# Shaping a nanobody against a YchJ-like protein

The starting design is a nanobody modelled against the YchJ-like middle NTF2-like domain-containing protein from Synechococcales.

Target sequence: MPGGFAQDSGPCPCGGGEYSRCCGPLHRQERRAETAEQLMRSRYSAFAKGEVDYLLQTHEPTESRRALRQACRQTRWLGLSILAVDGGGAADLEGTVRFEARHREGVLVETSLFQRRGGTLAGEWFYVRAIELNS

Starting design: EVQLLESGGGEVQPGGSLRLSCAASGFTFSIYNMSWYRQAPGKQREWVSEISQGGRTYYAESVKGRFTISRDNAKNTLYLQMSSLRAEDTAVYYCAKSAGFGLVFFFVHWGQGTLVTVKP

A model of the two together, with the target as the first chain:
């Protein structure tokens, strides 16, 4: 299906500049996240834009697609700040990202764990779980 | 309205056991991952255990082998069986409805928590 050009315009929800040059290509599967931080930013943007397929592909689905789509619709995202990154680079098999995500009802502070599929450097980055929450 | 009500906390001696329950309502319990978190005074709320909609279980390293998470979808109830309790397990324990996808934890609905105190 042709991509939604209207969806590709404007600033990226993650704060990384223009969506079409930031998270858009990842959501359209034109590129893969190269680092855990890039994956985290792209997943934030996916929640903000309702990109449910991207969220499922970047984490093993343990929730129904319907539940995830509803979760995306229930929140208005106001901003993202990266607080810390440990590992998660090109030569790493795992990493963590601590971030602050602002939404209408408050602020989420989370440390998220990311790993490469199959435990190899060729593996795609994917989200594993939140290991600390301070919300 | 999503509601989660934890119970089963209390005071226990080291090495003791407790069973926590979480009664859930206001959502389709069976299609969500469910988790336990805990928060000791002055600490961040930390993940303890998760059970997927399909029944797979996951544990923080600090509780692995001592805690068992389970769910009863017919009763909309989540459980945490805690054994071999230690002083460091003292915390308020929270049941959480989780979407399980990272940022999805800001959609986490929390109960009021139940206090577990392991006496020194």
């Amino acid at each position: 299906m042709p991509g939604g050009f209207a969806q590709d315009s404007g600033p990226c929800p993650c704060g990384g500049g223009e969506y079409s040059r930031c998270c858009g290509p990842l959501h359209r599967q034109e590129r893969r996240a190269e680092t855990a931080e890039q994956l985290m930013r792209s997943r934030y943007s996916a929640f903000a834009k309702g990109e449910v397929d991207y969220l499922l592909q970047t984490h093993e689905p343990t929730e129904s697609r319907r539940a995830l789509r509803q979760a995306c619709r229930q929140t208005r995202w106001l901003g993202l700040s990266i607080l810390a990154v440990d590992g998660g680079g090109a030569a790493d098999l795992e990493g963590t990202v601590r971030f602050e995500a602002r939404h209408r009802e408050g602020v989420l502070v989370e440390t998220s764990l990311f790993q490469r599929r199959g435990g190899t450097l060729a593996g795609e980055w994917f989200y594993v779980r939140a290991i600390e929450l301070n919300s | 309205e999503v509601q989660l009500l934890e119970s089963g906390g209390g005071e226990v001696q080291p090495g003791g056991s407790l069973r926590l329950s979480c009664a859930a309502s206001g959502f389709t319990f069976s299609i969500y991952n469910m988790s336990w978190y805990r928060q000791a005074p002055g600490k961040q709320r930390e993940w303890v255990s998760e059970i997927s909609q399909g029944g797979r279980t996951y544990y923080a390293e600090s509780v692995k082998g001592r805690f068992t998470i389970s769910r009863d979808n017919a009763k909309n109830t989540l459980y945490l069986q805690m054994s071999s309790l230690r002083a460091e397990d003292t915390a308020v324990y929270y049941c959480a409805k989780s979407a399980g996808f990272g940022l999805v934890f800001f959609f986490v609905h929390w109960g009021q928590g139940t206090l577990v105190t392991v006496k020194p």

Numbering is sequential along each chain. The binder's third binding loop, CDR3, places F101 against target F47 and L68, and L103 among target aromatics Y44, F47 and F99. The other loops meet target T62 and E63, while the framework rests on target R129 and L133. All structures and binding effects here are computed rather than measured.

Each variant is made from, and compared with, the template: the best design so far.

## 1. Y32W+L103R

Problem: What happens with Y32W+L103R?

Solution: Predicted binding is weaker, so the template stays. No reliable pose emerges. Binder L103 sits among aromatic rings, where burying arginine's charge is probably costly, though the tryptophan may contribute.

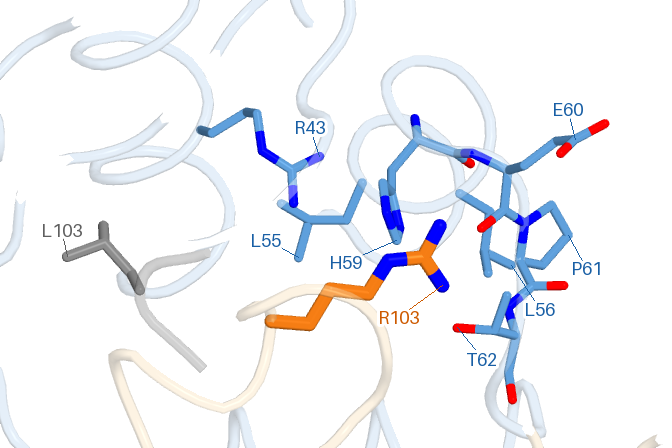
L103R laid onto the earlier pose near target R43 and H59, with the old side chain gray, the new orange and target residues blue. Only one of the repeated predictions is pictured each time, with dashes for its possible hydrogen bonds; the text follows the consensus of the predictions, so the two can differ.

## 2. I31D+L103Y

Problem: How does I31D+L103Y fare?

Solution: It is predicted to bind more tightly and becomes the template. Binder D31 makes no lasting contact, and Y103 only grazes target L108 and E110, giving up leucine's packing. These contacts do not explain the gain.

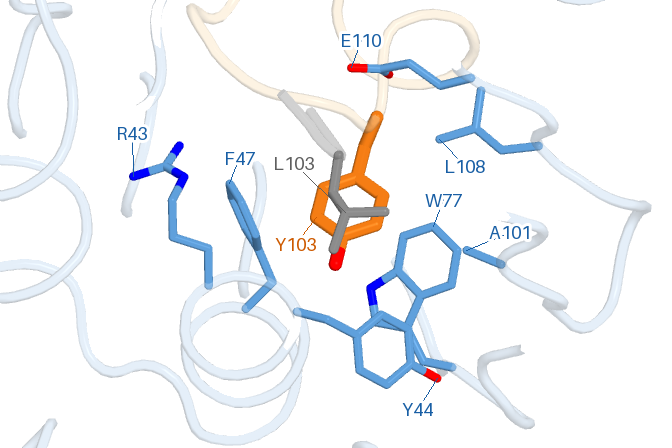
L103Y with target Y44, F47, L108 and E110.

## 3. N33K+S98K

Problem: What do the lysines of N33K+S98K do?

Solution: They are predicted to be harmful and are dropped. Binder K33 forms a salt bridge with target E60, but the hydrogen bonds from binder N33 and S98 to target E63 disappear as the pose shifts. Short polar groups may fit better here.

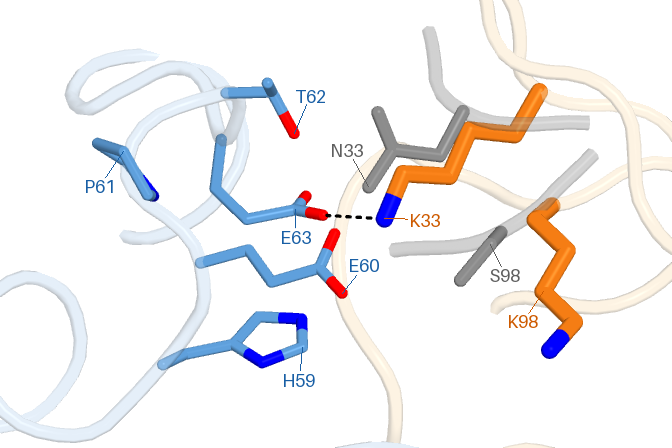
N33K+S98K with target E60 and E63.

## 4. S52I+S98K+Y103L

Problem: Where does S52I+S98K+Y103L rank?

Solution: Predicted binding is far weaker, and the template stands. There, binder S52 touches target P61 and binder S98 hydrogen-bonds to target E63. Larger replacements may crowd these sites, but the variant has no dependable pose to inspect.

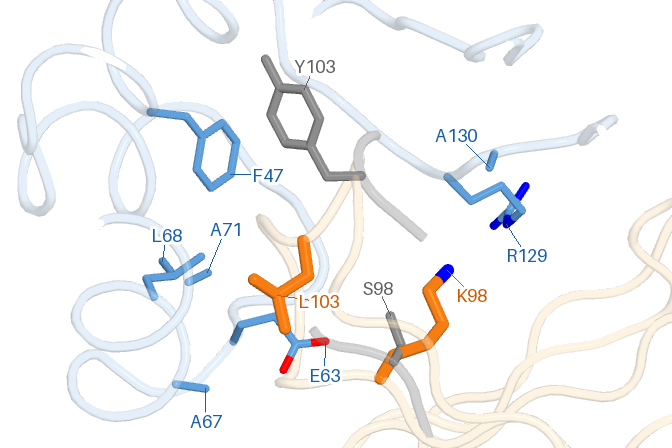
Y103L+S98K laid onto the earlier pose near target F47 and E63.

## 5. G100L+F101P

Problem: How does the binder respond to G100L+F101P?

Solution: It is predicted to bind far more weakly, so neither edit stays. In the template, binder G100 and F101 make backbone hydrogen bonds to target E63 and Y127, respectively. The variant cannot be placed reliably; losing glycine's flexibility and swapping a ring that packs well for rigid proline may distort the loop.

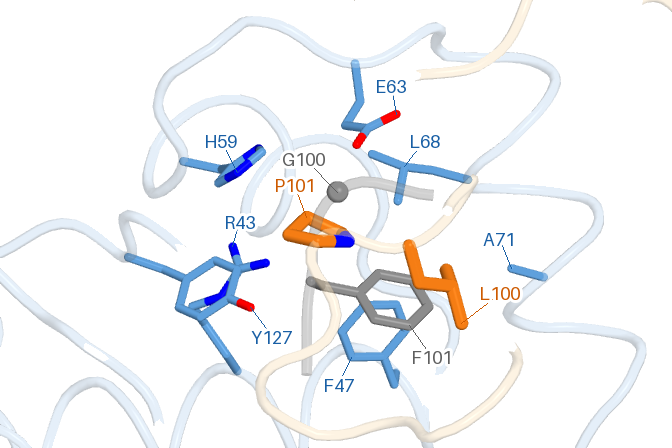
G100L+F101P with target F47, E63 and Y127.

## 6. F101Y+G102L+F106I

Problem: What follows from F101Y+G102L+F106I?

Solution: Weaker predicted binding leaves the template unchanged. Binder Y101 still meets target F47 but loses the backbone bond to target Y127. Binder L102 gains packing against target F47 and F99, while position 106 releases target H103. The new packing apparently cannot offset the losses.

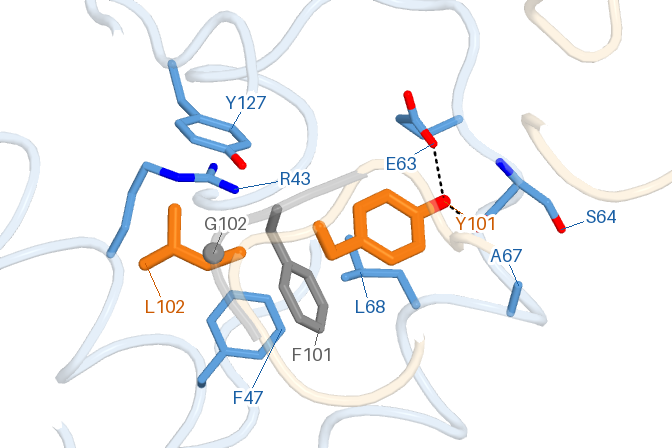
F101Y+G102L with target F47, L68 and Y127.

## 7. S98G+F105Y

Problem: Which way does S98G+F105Y go?

Solution: The pair is predicted to be harmful and is discarded. Glycine removes the binder hydroxyl that bonds to target E63, a plausible cause, since binder position 105 makes no stable contact with either ring.

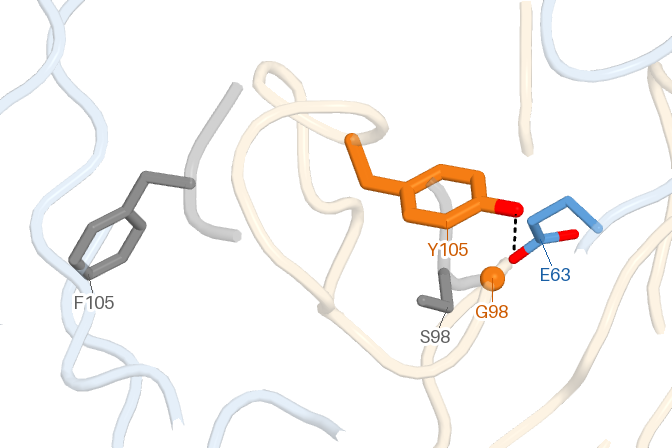
S98G+F105Y with target E63, the old binder laid onto the new pose.

## 8. F101M+G102N

Problem: What is the effect of F101M+G102N?

Solution: Predicted binding weakens, and the template remains. Binder N102 takes over the backbone bond to target Y127, but M101 lies against target E63 instead of F47 and Y127. Flexible methionine may be a poor substitute for a flat ring.

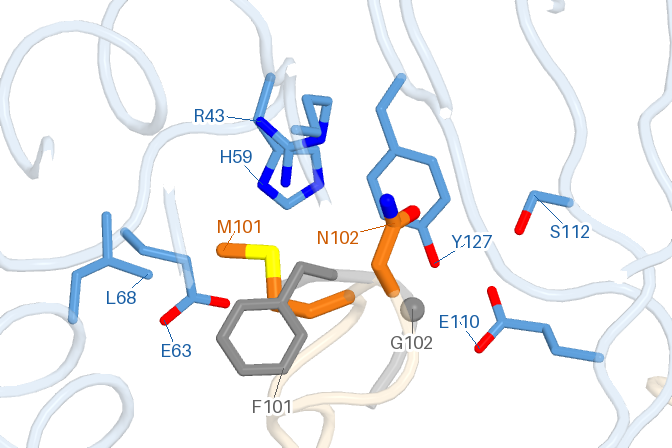
F101M+G102N with target E63 and Y127.

## 9. F101W+F105T

Problem: How does F101W+F105T compare?

Solution: This variant is predicted to bind more weakly and is set aside. Binder W101 meets target F47, L68 and A71, and binder T105 reaches target L133. However, position 101 loses target Y127 and binder S52 loses target P61, perhaps because the larger ring seats differently.

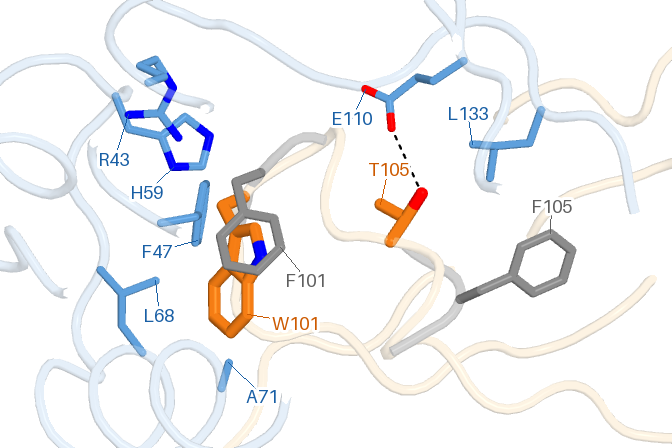
F101W+F105T with target F47, L68, A71 and L133.

## 10. Y58E+Y103F

Problem: What comes of Y58E+Y103F?

Solution: Predicted binding is stronger, making this the template. In a shifted pose, binder F103 nestles among target R43, Y44, F47, F99 and Y127, which probably suit its nonpolar ring. Binder E58 trades packing against target P61 for a salt bridge with target R129, as binder E50 also gains one. Either edit could drive the improvement.

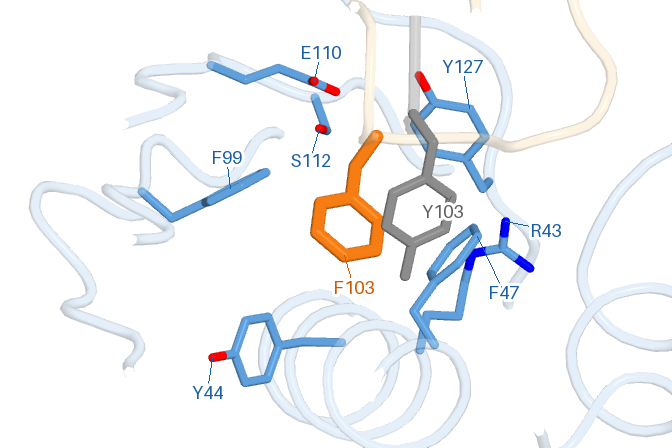
Y103F with target Y44, F47, F99 and Y127, the old binder laid onto the new pose.

## 11. G100K+F103Y+F107G

Problem: Does G100K+F103Y+F107G help or hurt?

Solution: It is predicted to be harmful and is not kept. Binder K100 gains a salt bridge with target E63, and Y103 hydrogen-bonds to the target's M40 backbone. Lost packing may outweigh this: position 103 leaves target Y44 and Y127, and position 107 leaves target A71.

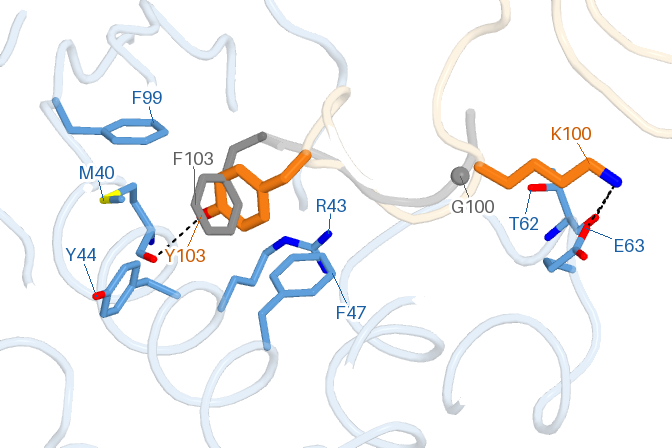
G100K+F103Y with target M40, F47 and E63.

## 12. S98K+G102L+F105Y

Problem: What does S98K+G102L+F105Y bring?

Solution: Predicted binding is far weaker, so the template holds. No trustworthy pose results. In the template, binder G102 makes a backbone bond to target Y127, and F105 rests on target A130 and L133. Added bulk may disrupt this arrangement, though no single edit can be blamed.

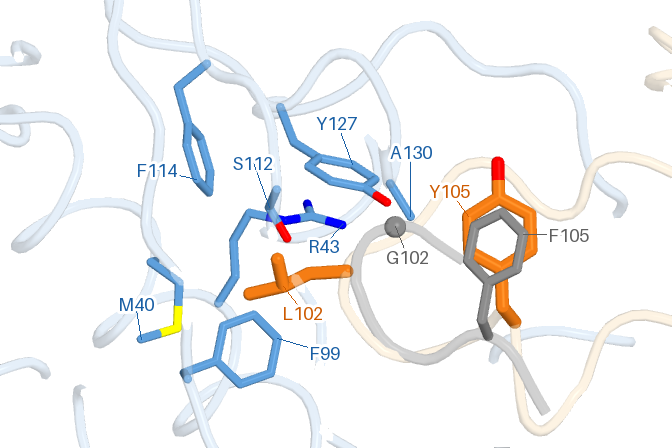
G102L+F105Y with target F99, Y127 and A130.

## 13. Y32H+F105G+V108I

Problem: How does Y32H+F105G+V108I turn out?

Solution: It is predicted to bind more tightly and becomes the template. Binder G105 exchanges packing against target A130 and L133 for a backbone hydrogen bond to target E110, possibly enabled by glycine's flexibility. Binder H32 and I108 only brush the target, but their effects cannot be separated out.

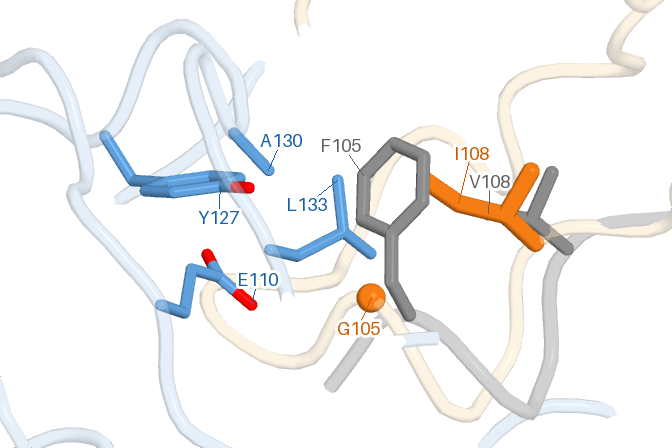
F105G+V108I with target E110, A130 and L133.

## 14. G105L+F106M

Problem: What about G105L+F106M?

Solution: Predicted binding is weaker, and both edits are dropped. Binder L105 gains packing against target L108, L133 and N134 but loses the bond to E110, while binder position 106 moves from target H103 to T75. The backbone bond and aromatic contact may be worth more.

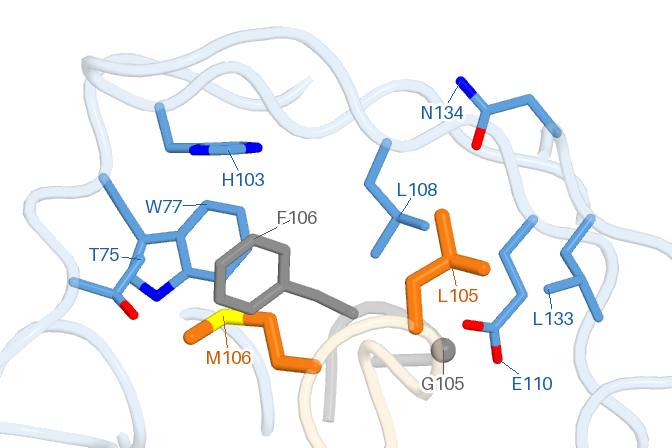
G105L+F106M with target T75, H103, E110 and L133.

## 15. F103Y+V104F

Problem: Where does F103Y+V104F land?

Solution: Predicted binding is about the same, so the template stays. Binder Y103 bonds to the target's M40 backbone but leaves target Y44 and F47. Binder F104 keeps valine's contacts and adds target Y44 and F99, perhaps compensating.

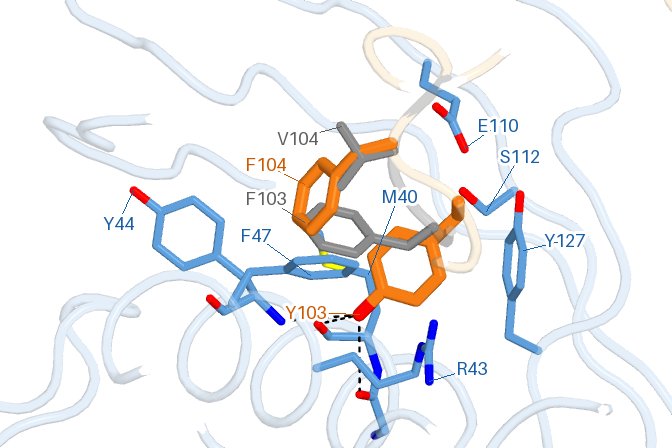
F103Y+V104F with target M40, Y44 and F47.

## What this target wants

The best design is variant 13, carrying I31D+Y32H+Y58E+L103F+F105G+V108I. It is predicted to bind far more tightly than the start, with a confidently modelled interface.

Final design: EVQLLESGGGEVQPGGSLRLSCAASGFTFSDHNMSWYRQAPGKQREWVSEISQGGRTEYAESVKGRFTISRDNAKNTLYLQMSSLRAEDTAVYYCAKSAGFGFVGFFIHWGQGTLVTVKP

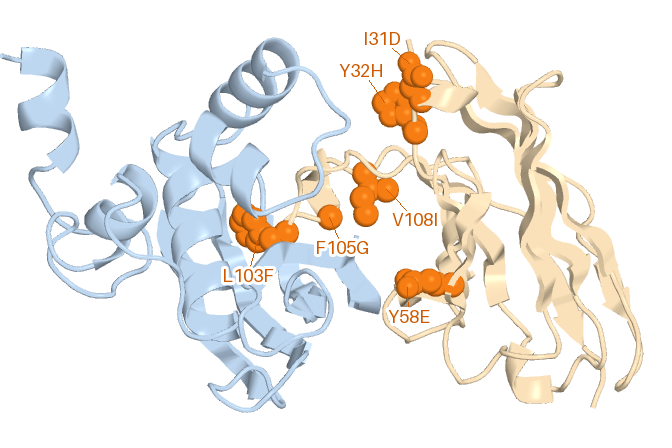
The final complex, with the target pale blue, the binder pale orange and side chains that differ from the start as orange spheres.

The predictions favor a hydrophobic CDR3 surface around target F47, supplied by binder F101, F103, V104 and F107, with F106 against target H103. Phenylalanine appears to suit 101 and 103, although tyrosine at 103 is tolerated alongside F104. They also favor glycines at binder 100, 102 and 105, whose backbones bond to target H59, Y127 and E110.

Around this core, binder E50 and E58 pair with target R129, and binder K97 with target E63. Framework R45 and W47 form backbone bonds with target L133 and I131.

The predictions disfavor replacing binder F101 or S98, enlarging those glycines, and placing arginine at 103. Because every variant combines edits, each of these preferences remains an inference.